The binder covers a surface of mixed character on a putative pre-16S rRNA nuclease from a Gammaproteobacteria bacterium. A target helix presents hydrophobic side chains with acidic ones toward either end, and the neighboring strand and loops add further charged and nonpolar patches. The starting design is an 89-residue minibinder of three helices, which meets this surface mainly through helix 1.

Target sequence: MKSRERILGFDFGTARIGIAVGNTITCTAQPLAVVASGTGGPDWPGIEKIIGQWNPRTLIVGLPISLCGDETPSSEKARRFARQLGNRTGLEVQLVDERLTTREATDIIARNTASGMNGRRNPPPVDSVAAQLILETYFEEFGDPACA

Starting binder: SPALKREVRRLARFIRYQVLRLMREVEDNGGDPEFEAYLRGAFGFAQRISNILANEEPSDEELRRYRAALRELLDELKAAAAEYHRRRQ

Structure prediction before any mutation:
């Protein structure tokens, strides 16, 4: 995969940062790594090492939004992380907002019975899966139309 | 319809993303086994719908049922998260 086809996605958290790698040609994403983000801030040496290994074209940072669709203090921290990331790497950084749907929020009143919570329990393995989902959102909104 | 399928896919992904962030919050704040079990169930349900969309061709009637179920799950998740946050105070 050429470096022009690689992107990295970041799911910022105050304790840990999830990282995923994406291929812009196939519009696929895979979990990659988790790095620390404790009281001393992000593990910048770890992040910069990963960036050096993958030579991504663009960096994507998720903008965490509340369940009600509002920005929160976590959103502000993610924006700050994105600024720091761009300043340190010199690479293009884009924020991806999970609300970046087409605004077809239908007002159709759902007529459902009780909750359908009978799916199989499958615990998520790592914070890097959250970063993978961020990249999937990015591809749906900004990727090649063939990816849709 | 492609638009309806895309809407259902986005909603399922949104729920999965929100659940993962809540799981991290719970883990970072000492755990909450009952809420964690609920979160795993919610993730699995939304994941199953995402898999159906990727591997099958559901009818628009089925897609509307999935959308309705996911909207209900999101409302339940909001309530469960609010209860969790209240317990921590």

All structures and changes in binding described here come from computation, and none has been measured. Each step edits the incumbent, the best binder design up to that point.

## Step 1: Gln18Asn and Ala68Leu

Binder Gln18, in helix 1, hydrogen-bonds to the backbone of target Ile65 and rests against target Leu67. Binder Ala68, in helix 3, has no stable contact. With both edited, computed binding holds about level, and the incumbent stays.

The binder shifts, and its Leu68 grazes target Asp107. Asn18 keeps the Leu67 contact but loses the hydrogen bond, probably because its amide has less reach.

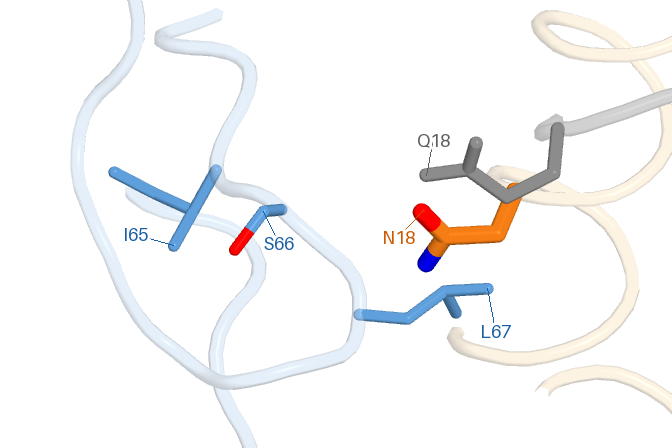
Gln18Asn beside target Ile65, Ser66 and Leu67, with the old side chain gray, the new one orange and target residues blue. In every panel, a dashed line is a polar contact in that particular model; the text counts only contacts that most of the models share.

## Step 2: Arg71Glu

This edit reverses the charge of binder Arg71, a helix 3 residue that only brushes target Ile108. By the model, the variant is about as likely to bind as the incumbent, and it is set aside.

The pose moves, and Glu71 finds no lasting partner. The position seems too peripheral for its charge to matter much.

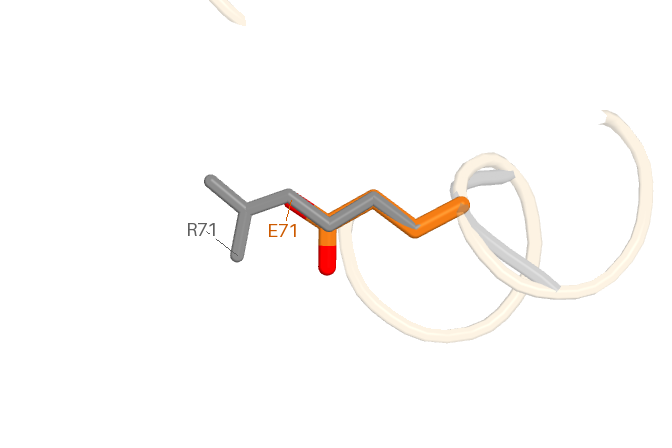
Arg71Glu, with the old binder laid onto the new pose and no target residue near enough to draw.

## Step 3: Phe14Lys and Phe43Leu

Binder Phe14 lies against target Glu98, while binder Phe43, in helix 2, makes no consistent contact. The pair of edits is computed to be neutral and is not kept.

Lys14 also lies against Glu98, but the opposite charges form no salt bridge, which may be why nothing is gained. Leu43 stays off the target, and in the shifted pose binder Lys78 parts from target Cys68.

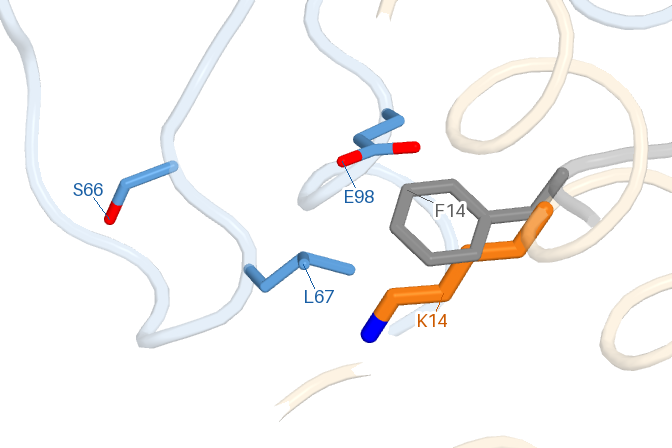
Phe14Lys near target Ser66, Leu67 and Glu98.

## Step 4: Ala68Ile and Lys78Ile

Both edits put a branched hydrophobic residue in helix 3, where Ala68 has no regular partner and Lys78 touches target Leu67 and Cys68. The variant roughly ties in silico, leaving the incumbent in place.

Ile78 retains Leu67, and Ile68 remains unengaged. Binder Arg16 gains a salt bridge to target Glu136 while binder Tyr17 loses its hydrogen bond to target Asp11, changes that may offset each other.

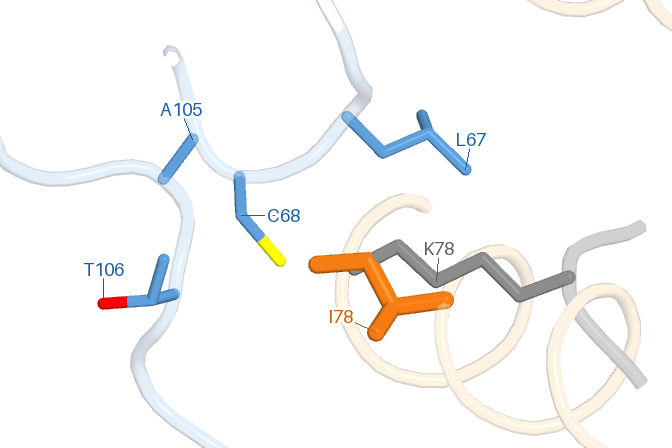
Lys78Ile with target Leu67, Cys68, Ala105 and Thr106.

## Step 5: Arg9Phe, Arg24Lys and Glu27Arg

All three old residues form salt bridges from helix 1: Arg9 with target Glu140, Arg24 with target Asp11 and Asp127, and Glu27 with target Arg16. Binder Arg24 also sits near that positive target arginine. Computed binding goes up, and the variant becomes the incumbent.

The binder settles differently, with Phe9 against target Ile109. Lys24 bridges to Asp11 and touches target Val126 and Asp127, while Arg27 takes over the Asp127 bridge despite lying against target Arg16. The new hydrophobic contact and the rearranged charges could each help, but their shares cannot be separated.

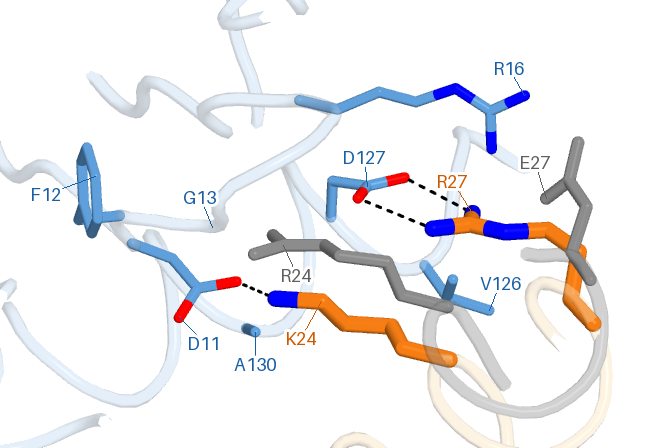
Arg24Lys and Glu27Arg among target Asp11, Arg16, Val126 and Asp127.

## Step 6: Leu74Tyr

Binder Leu74, in helix 3, makes only glancing contact with target Leu67. The tyrosine variant underperforms in silico and is dropped.

Tyr74 meets Leu67 more fully, and binder Phe9 picks up target Thr113. These added contacts do not explain the decline.

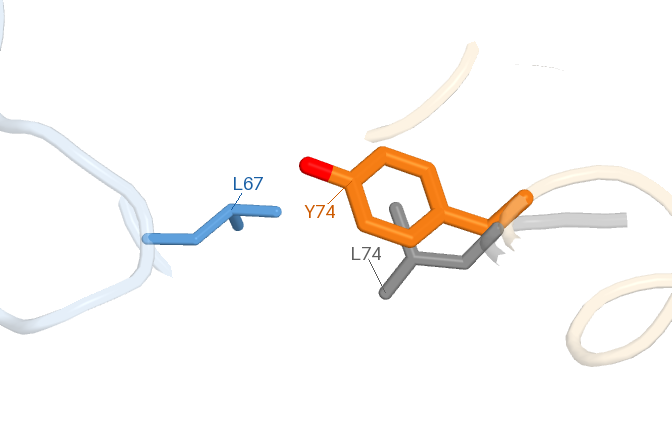
Leu74Tyr next to target Leu67.

## Step 7: Arg13Tyr and Ser50Leu

Binder Arg13 forms salt bridges with target Glu98 and Glu140 and a hydrogen bond with target Thr137. Binder Ser50, in helix 2, just reaches target Asn112. The edited design is far less likely to bind, by the model, and is discarded.

It cannot be placed reliably on the target, so its contacts are unknown. Removing a positive charge from between two glutamates is the likelier cause, though Leu50 may contribute.

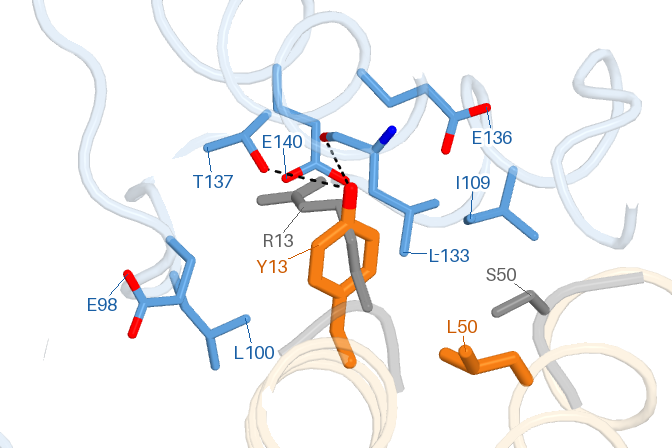
Arg13Tyr and Ser50Leu with target Glu98, Ile109, Thr137 and Glu140.

## Step 8: Gln18His

Binder Gln18 still hydrogen-bonds to the target Ile65 backbone and touches target Leu67. Histidine leaves computed binding essentially unchanged, so glutamine stays.

His18 rests against both residues without the hydrogen bond. As the pose adjusts, binder Arg21 bonds to the backbone of target Phe12 and binder Lys24 bridges to target Asp127, perhaps making up the loss.

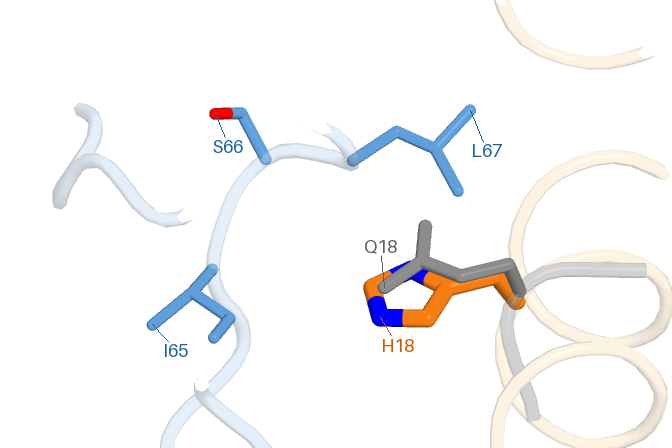
Gln18His beside target Ile65, Ser66 and Leu67.

## Step 9: Gln18Lys and Arg27Phe

Binder Gln18 holds the target loop at Ile65 and Leu67, and binder Arg27 pairs with target Asp127 alongside target Arg16. Replacing both is computed to be highly unfavorable, and the incumbent stands.

No dependable pose emerges. Phenylalanine would remove the repulsion from target Arg16 but also the salt bridge, which may matter more. An effect of Lys18 cannot be excluded.

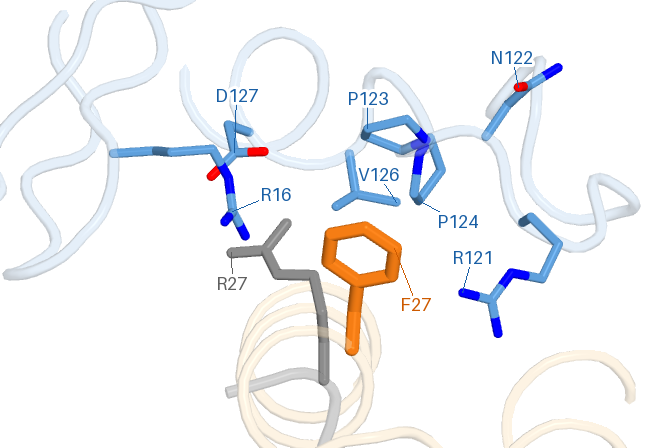
Arg27Phe near target Arg16, Pro123, Val126 and Asp127.

## Step 10: Leu20Met and Lys78Met

Binder Leu20 sits on the target helix among Val126, Val129, Ala130 and Leu133, and binder Lys78 touches target Leu67. With methionine at both positions, computed binding drops sharply, and neither edit is kept.

The predicted placement is too uncertain to read. Since position 78 accepts isoleucine in step 4, suspicion falls on Met20, whose longer chain may fit poorly between the helices.

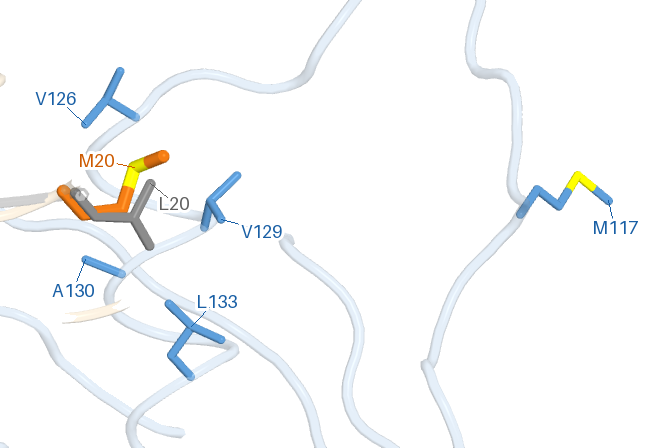
Leu20Met facing target Met117, Val126, Val129, Ala130 and Leu133.

## Step 11: Lys24Gln and Arg27Trp

Binder Lys24 and Arg27 form salt bridges with target Asp11 and Asp127, respectively. The variant with both neutralized underperforms badly in silico and is rejected.

The model settles on no trustworthy arrangement. Leaving the aspartates without these partners is a plausible cause, and the bulk of tryptophan could add to it.

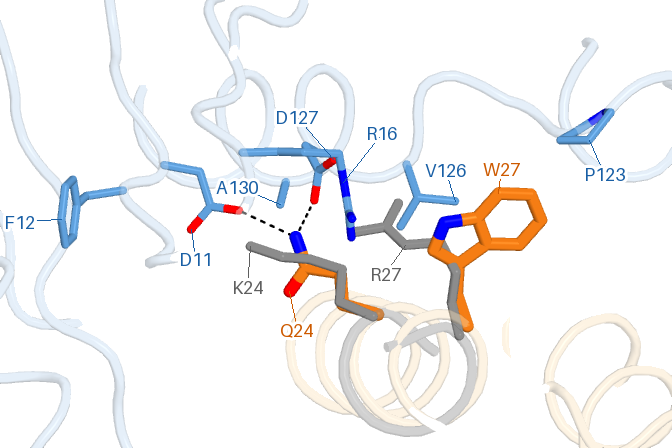
Lys24Gln and Arg27Trp near target Asp11, Arg16, Val126 and Asp127.

## Step 12: Arg10Leu, Lys24Arg and Gly44Ala

Binder Arg10 bridges to target Glu140 and hydrogen-bonds to the backbone of target Thr101. Binder Lys24 engages target Asp11, Val126 and Asp127, and binder Gly44, in helix 2, skims target Asn118. The combination is computed to be unfavorable and is not carried forward.

Leu10 keeps only a packing contact with Thr101. Arg24 retains the Asp11 bridge but leaves Val126 and Asp127, and Ala44 changes little. The losses at either position 10 or 24 could be responsible.

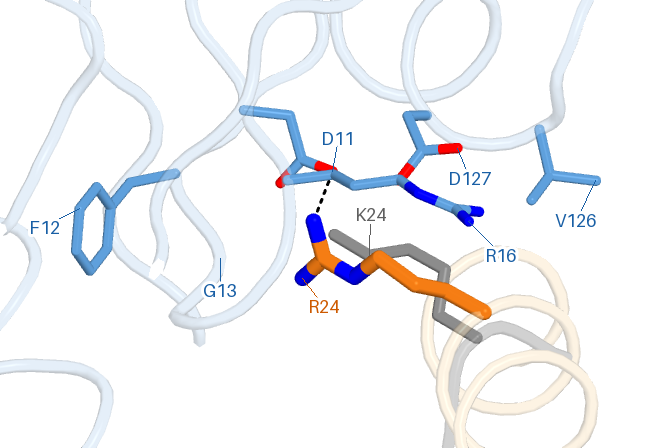
Lys24Arg among target Asp11, Arg16, Val126 and Asp127.

## Step 13: Leu20Ala

This edit trims binder Leu20, which touches target Val126, Val129, Ala130 and Leu133, to a methyl group. The variant outperforms the incumbent in silico by a wide margin and replaces it.

Ala20 touches only Ala130, but its neighbors gain. Binder Arg13 reaches target Glu136, binder Tyr17 meets target Ala130, and binder Arg21 hydrogen-bonds to the target Phe12 backbone. Leucine may have acted as a spacer, so that a smaller residue lets helix 1 seat more closely.

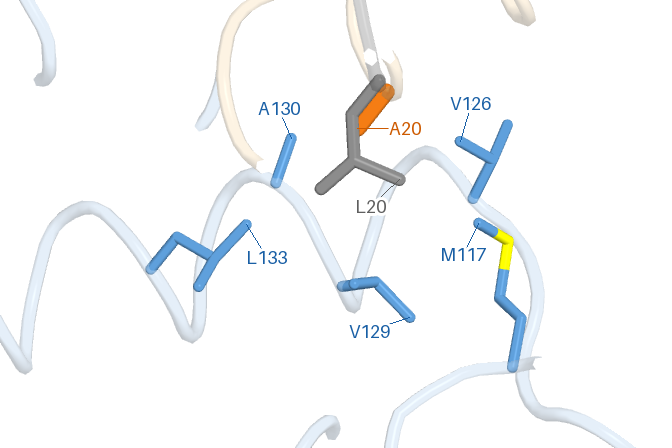
Leu20Ala opposite target Val126, Val129, Ala130 and Leu133.

## Step 14: Phe14Lys

The ring of binder Phe14 now contacts target Ile65 as well as Glu98. Lysine makes the design less likely to bind, by the model, so phenylalanine remains.

Lys14 scarcely reaches Glu98 and loses Ile65. The ring has no Ile65 contact to lose in step 3, which may be why the same edit, there paired with another, is tolerated.

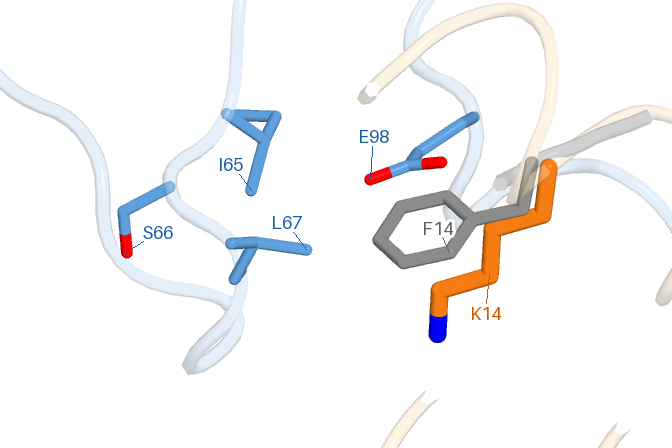
Phe14Lys with target Ile65, Ser66, Leu67 and Glu98.

## Step 15: Lys5Arg and Glu56Gln

Binder Lys5, early in helix 1, leans on target Ile109, while binder Glu56 lies in a loop with no persistent contact. The pair is computed to be favorable, and both edits enter the incumbent.

Arg5 still leans on Ile109 and Gln56 stays free, so the contacts offer no explanation. One possibility is that a less negative binder suits this acidic site.

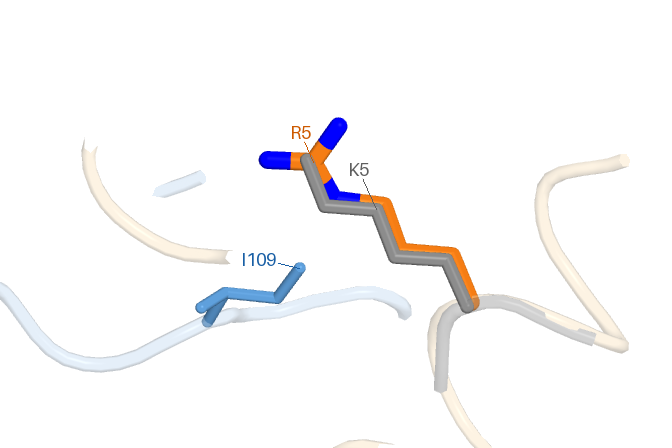
Lys5Arg beside target Ile109.

## Step 16: Gln18His

In the current incumbent, binder Gln18 retains its hydrogen bond to the target Ile65 backbone and its contact with target Leu67. Computed binding goes down with histidine, and the edit is left out.

His18 touches only Leu67. Binder Phe14 loses Ile65, and binder Lys24 exchanges its target Val126 contact for a bond to the target Arg16 backbone. Unlike in step 8, histidine does not rest on Ile65, so the lost hydrogen bond may be less well compensated.

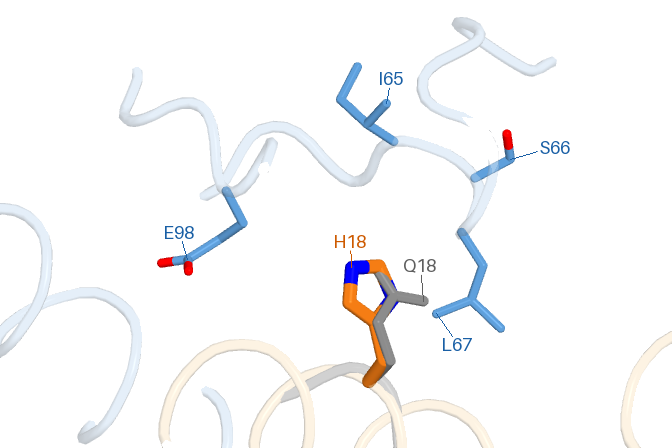
Gln18His near target Ile65, Ser66, Leu67 and Glu98.

## Step 17: Gln18His and Phe45Lys

Binder Gln18, on target Ile65 and Leu67, is now edited together with binder Phe45, a helix 2 residue without a stable target contact. This design is more likely to bind, by the model, and takes over as incumbent.

His18 rests on both Ile65 and Leu67. Binder Lys24 bonds to the backbones of target Asp11 and Arg16, although it again loses target Val126 and binder Phe14 again loses Ile65. Comparison with step 16 points to Lys45 as the difference, alone or in concert with His18. It makes no steady contact itself, so its effect is presumably indirect.

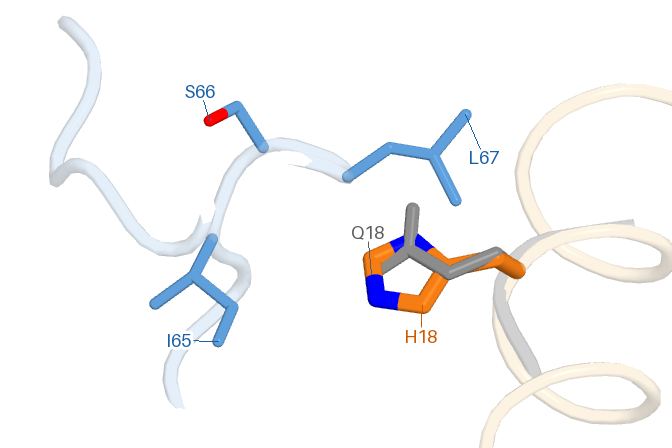
Gln18His with target Ile65, Ser66 and Leu67.

## Step 18: Ala20Leu and Arg27Met

Binder Ala20 faces target Ala130, and binder Arg27 bridges to target Asp127 next to target Arg16. Computed binding falls steeply with these edits, and the incumbent is retained.

Leu20 spreads over target Met117, Val126, Val129 and Ala130, while Met27 merely grazes Val126. Binder Arg6 and His18 gain contacts, but binder Arg21 and Lys24 lose their bonds to the backbones of target Phe12 and Asp11. Renewed crowding at position 20 and the missing salt bridge probably both contribute.

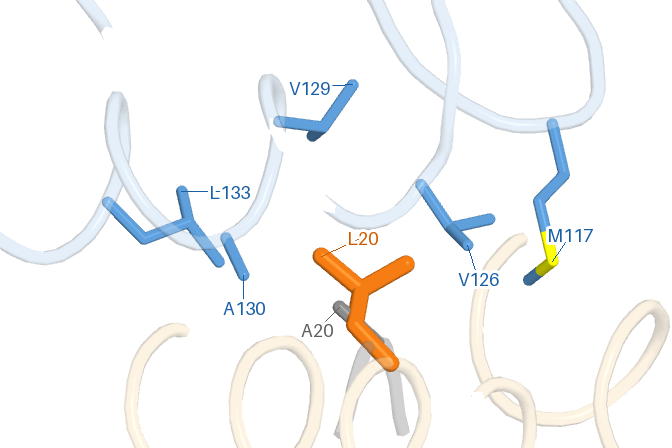
Ala20Leu among target Met117, Val126, Val129, Ala130 and Leu133.

## Step 19: Arg6His and Arg13Gln

Binder Arg6 pairs with target Asp107. Binder Arg13 bridges target Glu98 and Glu140, hydrogen-bonds to Thr137 and lies along Leu133 and Glu136. The double edit is computed to be strongly unfavorable and is not adopted.

His6 touches target Ala105 and hydrogen-bonds to Glu140, while Gln13 makes only a bond to the Leu133 backbone. Binder Phe9 and Arg10 gain contacts with target glutamates, but binder Lys24 loses its backbone bonds. As in step 7, losing Arg13 looks costly, although neither step changes it alone.

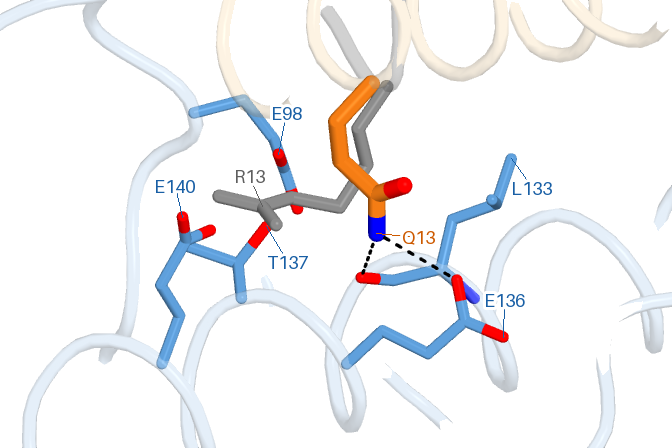
Arg13Gln with target Glu98, Leu133, Glu136, Thr137 and Glu140.

## The final design and what the target favors

The best design is the incumbent from step 17, which far outperforms the start in silico. It carries Lys5Arg, Arg9Phe, Gln18His, Leu20Ala, Arg24Lys, Glu27Arg, Phe45Lys and Glu56Gln, and its interface is predicted with confidence.

Final binder: SPALRREVFRLARFIRYHVARLMKEVRDNGGDPEFEAYLRGAFGKAQRISNILANQEPSDEELRRYRAALRELLDELKAAAAEYHRRRQ

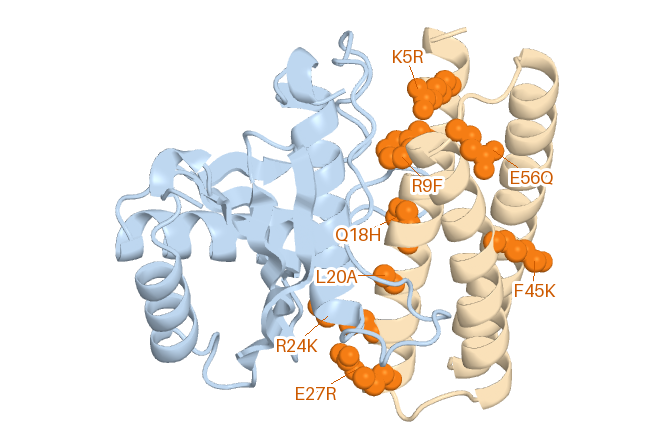
The final complex, with the target pale blue, the binder pale orange and side chains that differ from the start as orange spheres.

The predictions favor a binder whose helix 1 brings positive side chains to both acidic ends of the site. At one end, binder Arg6, Arg10, Arg13 and Arg16 meet target Asp107, Glu98, Glu136 and Glu140. At the other, binder Arg21, Lys24 and Arg27 engage target Asp11 and Asp127 and the nearby backbone. Every variant that gives up arginine at position 13 or 27 is computed to be far worse, though always with a second edit present.

Between these ends, the predictions favor a small residue at binder position 20, opposite target Ala130, where alanine gives the clearest gain from a single edit. Larger side chains fit around it: binder Tyr17 on target Leu133 and Ile134, Phe14 on target Glu98, Phe9 on target Ile109, and Met23 and Phe43 on target Met117. The target loop at Ile65 and Leu67 accepts glutamine at binder position 18, with histidine coming out ahead only alongside Lys45.

By the model, the things to avoid are bulk at binder position 20, neutral replacements for the basic residues facing the target's carboxylates, lysine at 14 and tyrosine at 74. A side chain that touches more of the target is not necessarily favored, and how well the whole helix seats appears to matter more.